# Nanobody mutations against an archaeal CRM domain protein

The nanobody covers a helix and a neighboring strand on its target, a CRM domain-containing protein from Archaea. On this surface, acidic and basic side chains surround a small patch of alanines. None of these binders has been made or assayed, so every structure and effect on binding is a prediction.

Target sequence: MSTKLSKKELVKRGSTIDPTIHVGKEGVSDGVIEEIKTQIKRAKIVKVKMLPAAGEDIKDVAADIANRAEVKCVETRGFTILLCDPKIAEN

Starting nanobody: QVQLQESGGGLVQPGGSLRLSCAASGFTISIKGMYWVRQAPEKGLEWVSTIQLKYGDTYYKESVKGRFTVSRDNAKNTLYLQMNSLKPEDAAQYYCATRPGYGRVLDFDYRGQGTQVTVSS

Folding the sequences together gives this model.
């Protein structure tokens, strides 16, 4: 009946997704934010990779992205951030 | 004119609790990104917590996760930070802050005067 996904289901789907957006030493630019918004509209679940040169705490970056792109951060793992459209996620 | 007013800081013992408030005027907090940040002596600003603007998801710095809770009351235009199990390393001046919208001239430098949290050792 529910069309919304739990965190566990989102993580499971994310385990098979390759990163399509990279954050480097220039950080989370407005261009990165717009690309995230575009991909989320189409794919609903998107993975971002922080390159080692970024030099920022991944949790800080994930929170900034979630706020600026108006998306949900599902999890961070190593150097990756899993994002989803908030409309498909359970609380 | 945008104004942010933090309150609720003070001196507590390790393990103690404080509840910070950030009253906003001149804008509606539900349409701007809102952040709690802190600054300890000789350190830069550190993000502590944010509550996602549109959908209300909350995010925390790893060192405070499970101890701090961010919330907001849109009717009162106020942001809150409940701080439990306080540690000496949490001692800092705490600010609420906004970020400008995408492509705007305003920056996240809109901050209040801050409120001091001191944890005795």
């Amino acid at each position: 009946m529910s069309t919304k996904l739990s965190k566990k289901e989102l993580v499971k789907r994310g385990s098979t997704i390759d990163p399509t957006i990279h954050v480097g030493k220039e950080g989370v630019s407005d261009g990165v934010i717009e690309e995230i918004k575009t991909q989320i509209k189409r794919a609903k679940i998107v993975k971002v990779k922080m390159l080692p040169a970024a030099g920022e705490d991944i949790k800080d970056v994930a929170a900034d992205i979630a706020n600026r792109a108006e998306v949900k951060c599902v999890e961070t793992r190593g150097f990756t951030i899993l994002l989803c459209d908030p409309k498909i996620a359970e609380n | 004119q945008v104004q942010l007013q933090e309150s609720g800081g003070g001196l507590v013992q390790p393990g103690g609790s404080l509840r910070l408030s950030c009253a906003a005027s001149g804008f509606t907090i539900s349409i701007k990104g809102m952040y709690w940040v802190r600054q300890a002596p000789e350190k830069g600003l550190e993000w502590v917590s944010t509550i996602q603007l549109k959908y209300g998801d909350t995010y925390y710095k790893e060192s405070v996760k499970g101890r701090f809770t961010v919330s907001r009351d849109n009717a009162k235009n106020t942001l809150y930070l409940q701080m439990n199990s306080l540690k000496p390393e949490d001692a800092a001046q705490y600010y609420c802050a906004t970020r400008p919208g995408y492509g705007r001239v305003l920056d996240f430098d809109y901050r209040g005067q801050g409120t001091q949290v001191t944890v005795s050792s």

Numbering is sequential along each chain and follows no antibody scheme. Each design adds one mutation to the best design so far and is compared with it.

## Y102I

Binder Tyr102, in CDR3, only grazes target Asp30 and Arg68. Isoleucine is predicted to be neutral and is not kept. It rests against Asp30, a nonpolar contact with a charged residue that probably adds little.

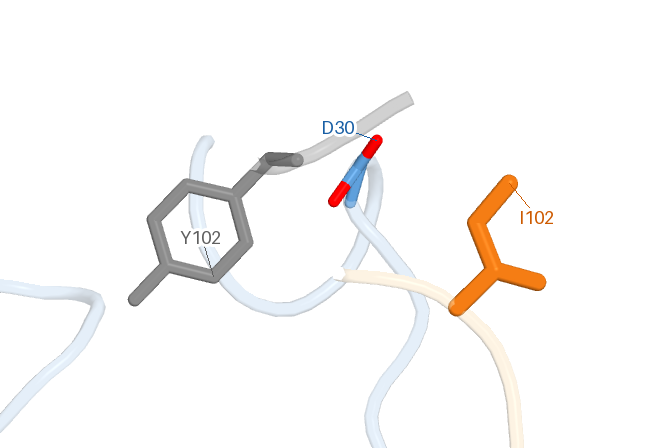
Y102I beside target Asp30, with the old side chain in gray, the new one in orange and the target in blue. Only one of the repeated predictions is pictured each time, with dashes for its possible hydrogen bonds; some don't hold up in repeat predictions, and the text doesn't count them.

## Y59R

In CDR2, binder Tyr59 lies against target Ala63, Ala66 and Cys73 and hydrogen-bonds to the Cys73 backbone. With arginine, computed binding goes down. The resulting pose is uncertain, but a flexible, charged side chain likely suits this nonpolar patch poorly.

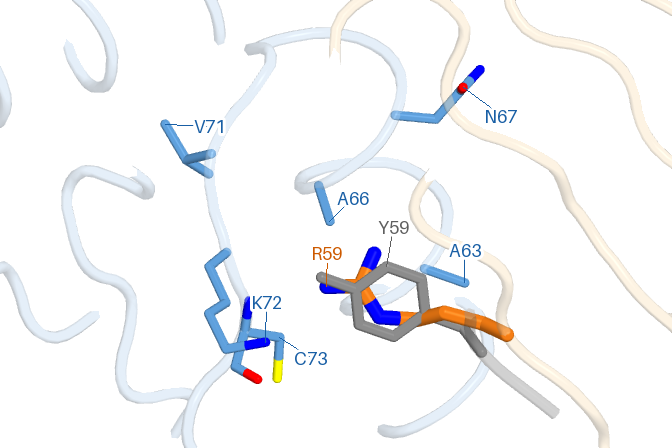
Y59R with target Ala63, Ala66 and Cys73.

## Y55L

Binder Tyr55, also in CDR2, rests on target Pro86. Leucine is computed to be unfavorable, and the binder cannot be placed reliably. Aromatic rings often stack well on proline, which may explain the preference.

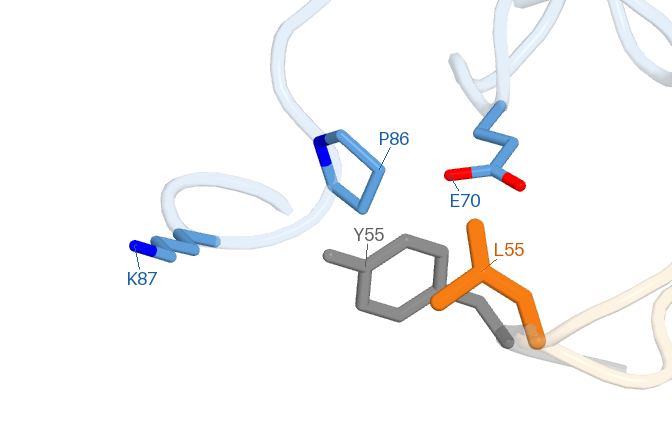
Y55L near target Glu70, Pro86 and Lys87.

## T50Q

Thr50 of the binder's CDR2 lightly touches target Ala63 and Asn67. Predicted affinity decreases with glutamine. Its contacts are uncertain, though the longer side chain may crowd the target helix.

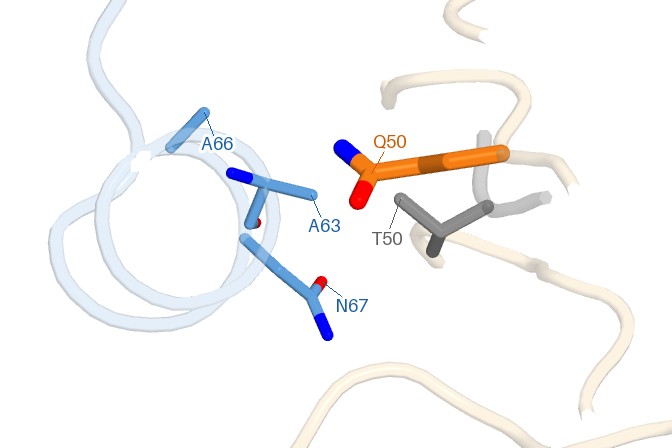
T50Q facing target Ala63, Ala66 and Asn67.

## D57Q

Binder Asp57, in CDR2, forms a salt bridge with target Lys72. The modelled interaction gets weaker with glutamine. No dependable pose emerges, but losing the charge that pairs with the lysine is a plausible cause.

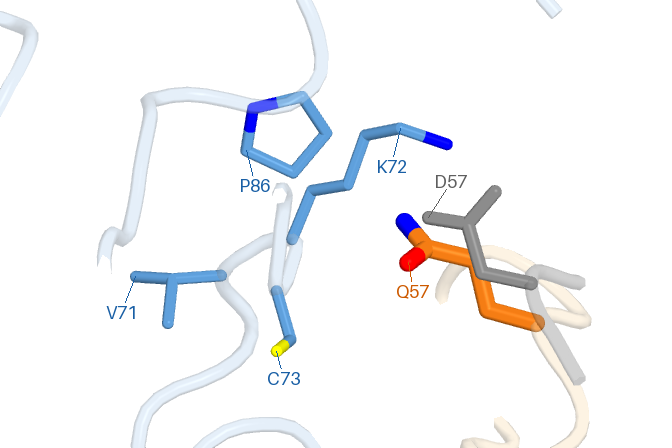
D57Q with target Val71, Lys72 and Cys73.

## Q52L

In the binder's CDR2, Gln52 brushes target Ala66, Asn67, Glu70 and Val71. Leucine is predicted to be deleterious. The pose is unresolved, although this partly polar site may prefer a side chain capable of hydrogen bonding.

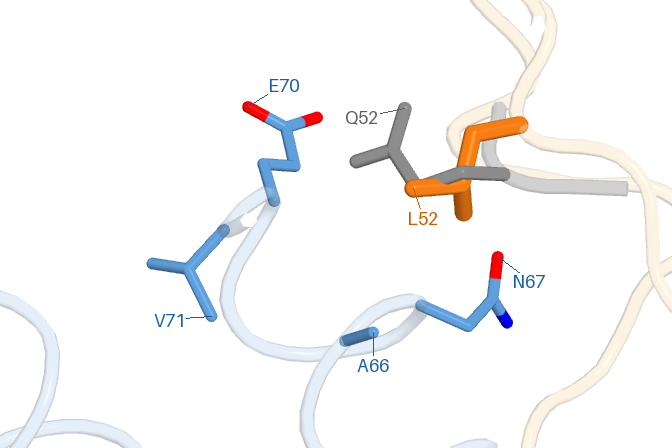
Q52L among target Ala66, Asn67, Glu70 and Val71.

## Q52F

The same binder glutamine, close to target Asn67 and Glu70, now becomes phenylalanine. Computed binding goes down, again without a trustworthy pose. Both replacements are nonpolar, which suggests that the amide is useful here.

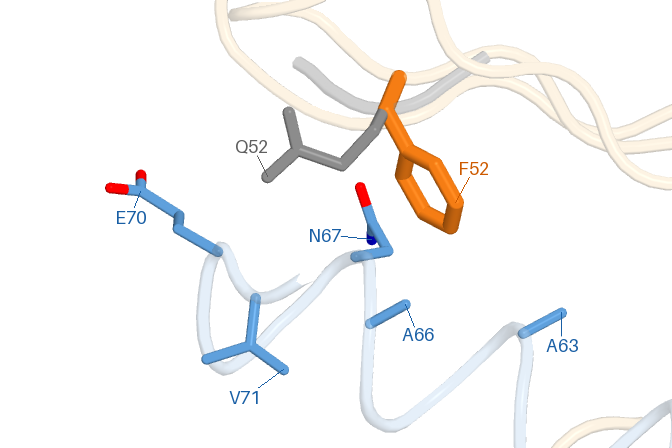
Q52F near target Ala63, Asn67 and Glu70.

## Y102G

Glycine removes the side chain of binder Tyr102, which skims target Asp30 and Arg68. Predicted affinity increases, making this the best design so far. Gly102 has only faint contact with target Val28 and Arg68. Since isoleucine changes little, the gain may come from shedding bulk or freeing the CDR3 backbone.

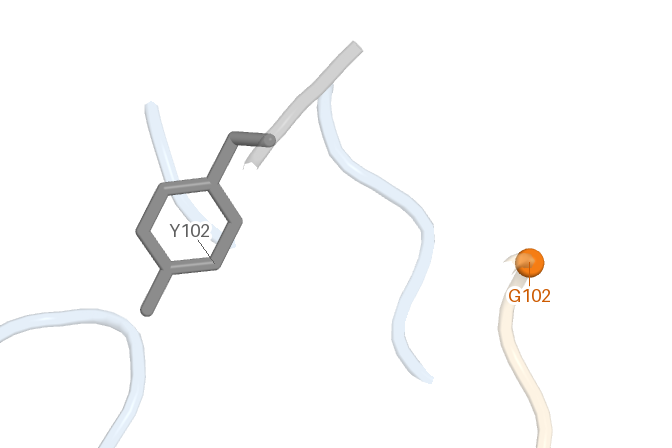
Y102G, with no target residue near enough to show.

## Y59Q

With Y102G in place, glutamine replaces binder Tyr59, which covers target Ala63 and Ala66 and bonds to the Cys73 backbone. The modelled interaction gets much weaker, and the new contacts cannot be assigned. Glutamine and arginine can both donate hydrogen bonds, so the ring's shape and packing probably matter.

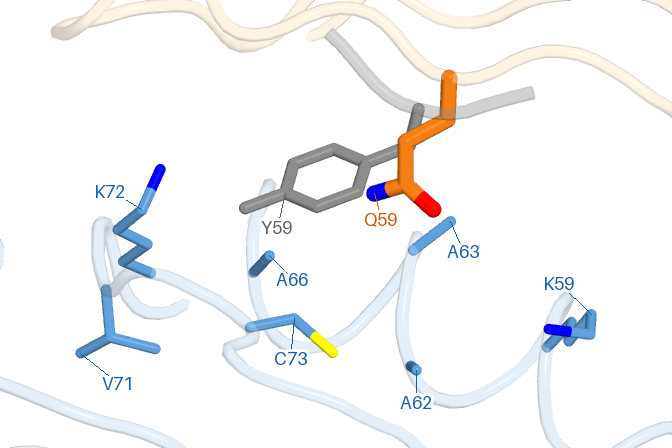
Y59Q beside target Ala63, Ala66 and Cys73.

## P100T

Binder Pro100, in CDR3, makes no lasting contact with the target. Threonine is predicted to be beneficial and joins Y102G in the best design so far. It has no steady contact either, but binder Tyr35 now packs against target Asp64. Releasing proline's backbone constraint may help the interface settle.

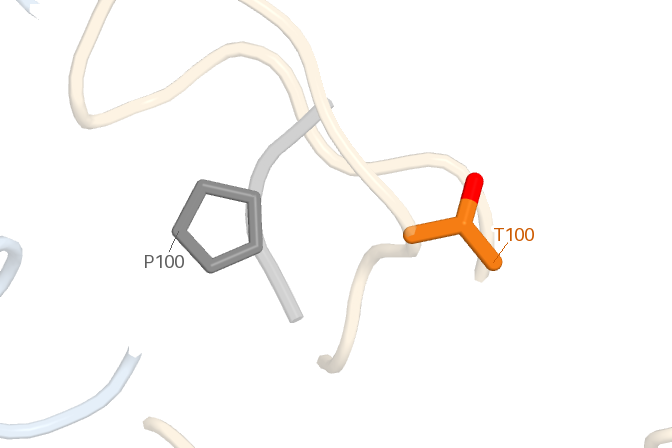
P100T, with no target residue within drawing range.

## Y55L again

Leucine again replaces binder Tyr55 over target Pro86, now alongside Y102G and P100T. Computed binding goes down. Leucine still reaches Pro86, and binder Gln52 gains packing on target Ala66 and a hydrogen bond to the target's Val71 backbone. These contacts do not explain the decline, though a flat ring may simply fit proline better.

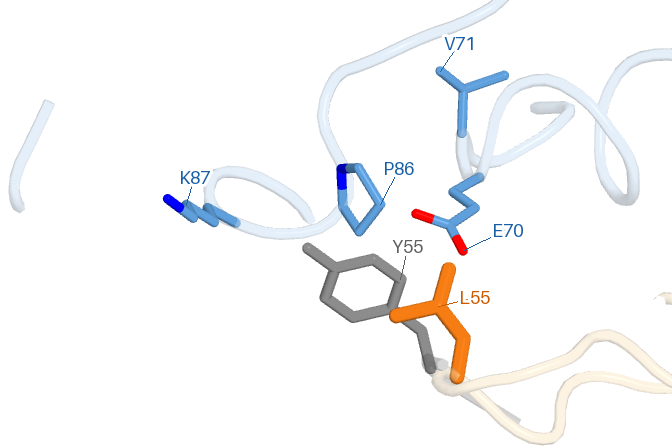
Y55L with target Glu70, Val71 and Pro86.

## Y35G

In CDR1, binder Tyr35 both packs against and hydrogen-bonds to target Asp64 and Asn67. Glycine is computed to be strongly unfavorable. It holds no steady contact, and the binder shifts. Binder Lys32 gains a salt bridge to target Glu70, but binder Tyr59 and Lys61 lose their respective hydrogen bond and salt bridge to target Cys73 and Asp60. Tyr35 therefore appears to anchor the pose.

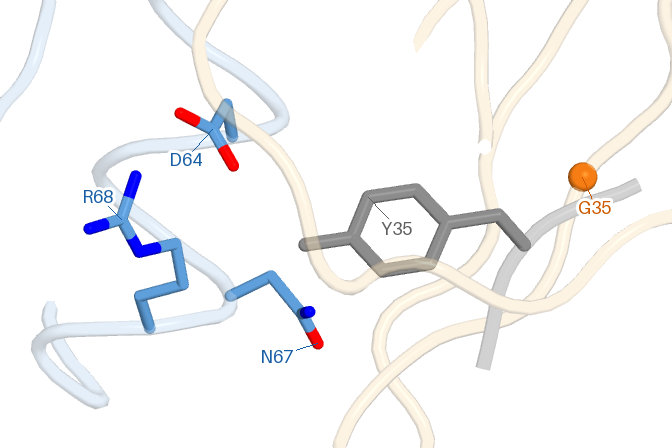
Y35G opposite target Asp64, Asn67 and Arg68.

## T50R

In the best design so far, binder Thr50 sits against target Ala63 and hydrogen-bonds to Asn67. With arginine, predicted affinity decreases sharply. The pose is unreliable, but together with T50Q this suggests too little room for a long side chain.

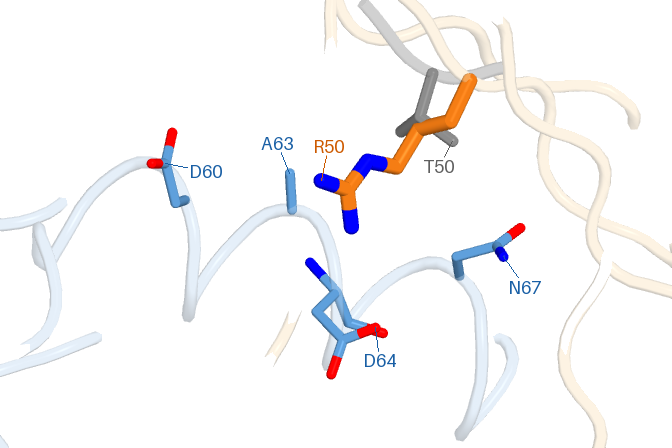
T50R with target Asp60, Ala63, Asp64 and Asn67.

## R99Q

Arg99 in the binder's CDR3 forms a salt bridge with target Asp64 while lying against the like-charged target Arg68. Glutamine is predicted to be highly deleterious. It hardly reaches either residue, and binder Tyr35 loses its packing on Asp64. The salt bridge apparently outweighs any repulsion between the arginines.

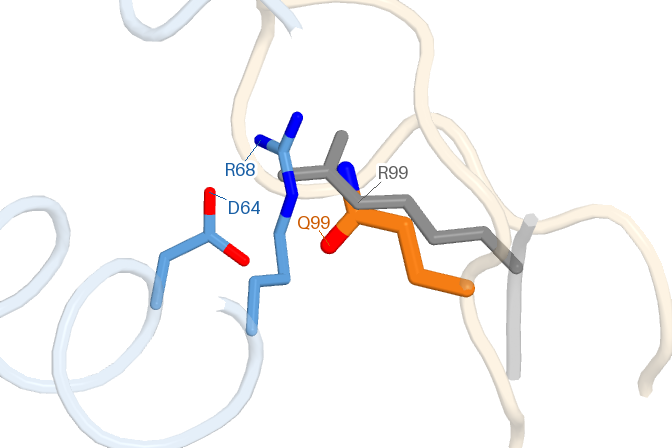
R99Q beside target Asp64 and Arg68.

## V105Y

Binder Val105, in CDR3, nestles among target Glu56, Asp60, Val61 and Asp64, and its backbone hydrogen-bonds to Glu56. The modelled interaction gets weaker with tyrosine. The new side chain touches Glu56 and hydrogen-bonds to Asp60, but the backbone bond and the packing on Val61 and Asp64 disappear. The ring is probably too large to sit as valine does.

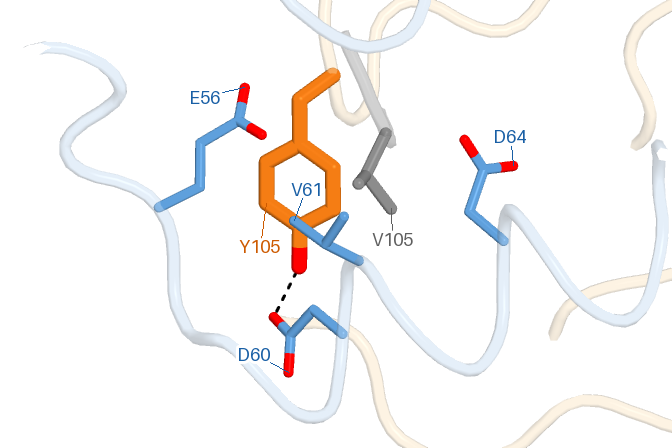
V105Y among target Glu56, Asp60, Val61 and Asp64.

## V105P

Proline next replaces binder Val105, which touches target Val61 and bonds through its backbone to target Glu56. Predicted affinity decreases. Proline retains only the packing against Glu56. It lacks a backbone NH and restricts the loop, either of which could spoil the fit.

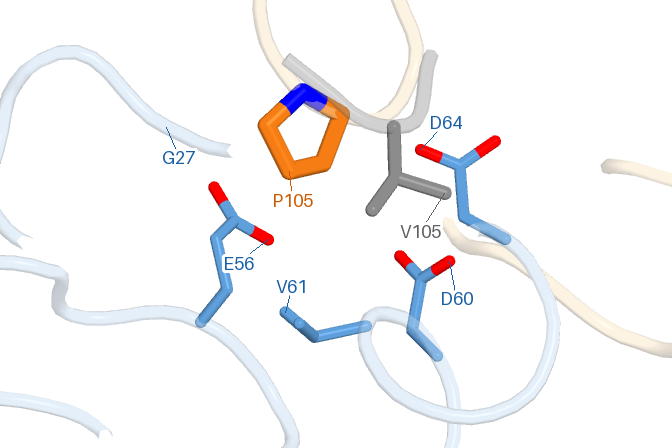
V105P near target Gly27, Glu56 and Val61.

## R104Y

In CDR3, binder Arg104 forms a salt bridge with target Glu56 and hydrogen-bonds to the target backbone at Lys25 and Ala54. Tyrosine leaves computed binding about the same and is not carried forward. It keeps the Lys25 bond and lies along target Glu26, Gly27 and Glu56, so added packing may offset the lost charge pair.

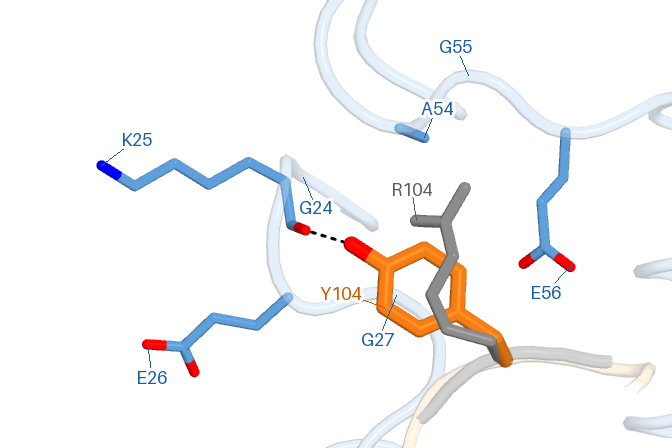
R104Y with target Lys25, Glu26, Gly27 and Glu56.

## V105K

Lysine takes the place of binder Val105, between target Val61 and the acidic Glu56, Asp60 and Asp64. The mutation is computed to be unfavorable. Lys105 forms a salt bridge with Asp60, but binder Lys61 loses its own. As with tyrosine and proline, the backbone bond and the Val61 and Asp64 contacts vanish, suggesting that fit matters more than charge.

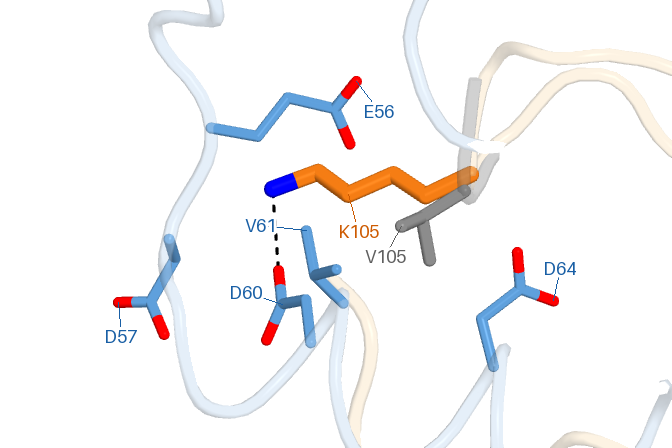
V105K beside target Glu56, Asp60, Val61 and Asp64.

## M34V

Binder Met34, in CDR1, makes only glancing contact with target Asn67. With valine, the modelled interaction gets much stronger, and the mutation is kept. Val34 has no steady target contact, but binder Lys32 now packs against target Arg68 and Glu70, and framework Trp47 against target Lys59. Some CDR3 contacts are lost, so contacts alone do not explain so large a gain. Valine may act indirectly by reshaping CDR1.

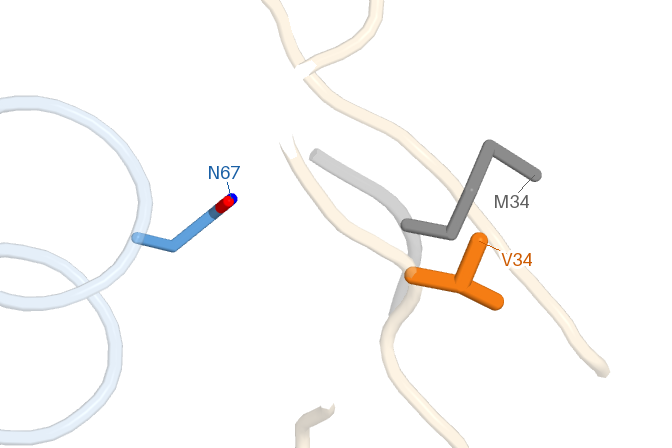
M34V near target Asn67.

## The final design

The best design overall carries M34V, P100T and Y102G, and its predicted affinity is far higher than that of the starting nanobody.

Final sequence: QVQLQESGGGLVQPGGSLRLSCAASGFTISIKGVYWVRQAPEKGLEWVSTIQLKYGDTYYKESVKGRFTVSRDNAKNTLYLQMNSLKPEDAAQYYCATRTGGGRVLDFDYRGQGTQVTVSS

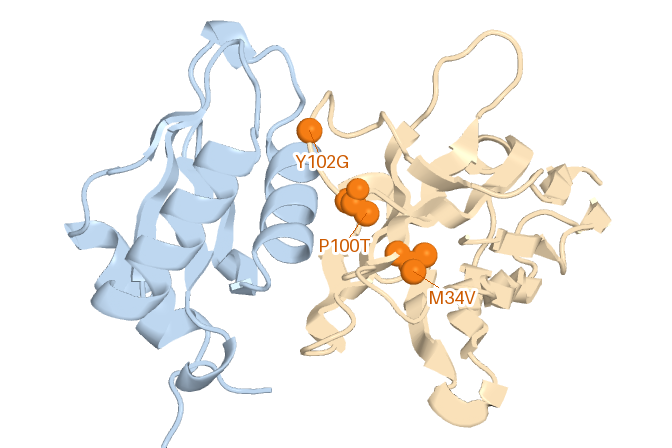
The final complex, with the target in pale blue, the binder in pale orange and the M34V, P100T and Y102G sites as orange spheres.

## What this target wants from a binder

The predictions favor two binder tyrosines on the target helix: Tyr35 hydrogen-bonding to target Asp64 and Asn67, and Tyr59 covering target Ala63 and Ala66 while reaching the Cys73 backbone. They also favor matched charges, with binder Arg99 opposite target Asp64 and binder Asp57 opposite target Lys72.

Around these anchors, the preferred binder residues are an aromatic Tyr55 on target Pro86, a small Thr50, a polar Gln52 and a compact Val105 whose backbone can bond to target Glu56. Binder position 104 accepts arginine or tyrosine. The computed gains come from valine at 34, threonine at 100 and glycine at 102, which probably work through loop shape.

The predictions argue against long side chains at binder position 50, nonpolar ones at 52, and bulky residues or proline at 105. They also disfavor removing the rings at 35, 55 and 59 or neutralizing the charges at 57 and 99.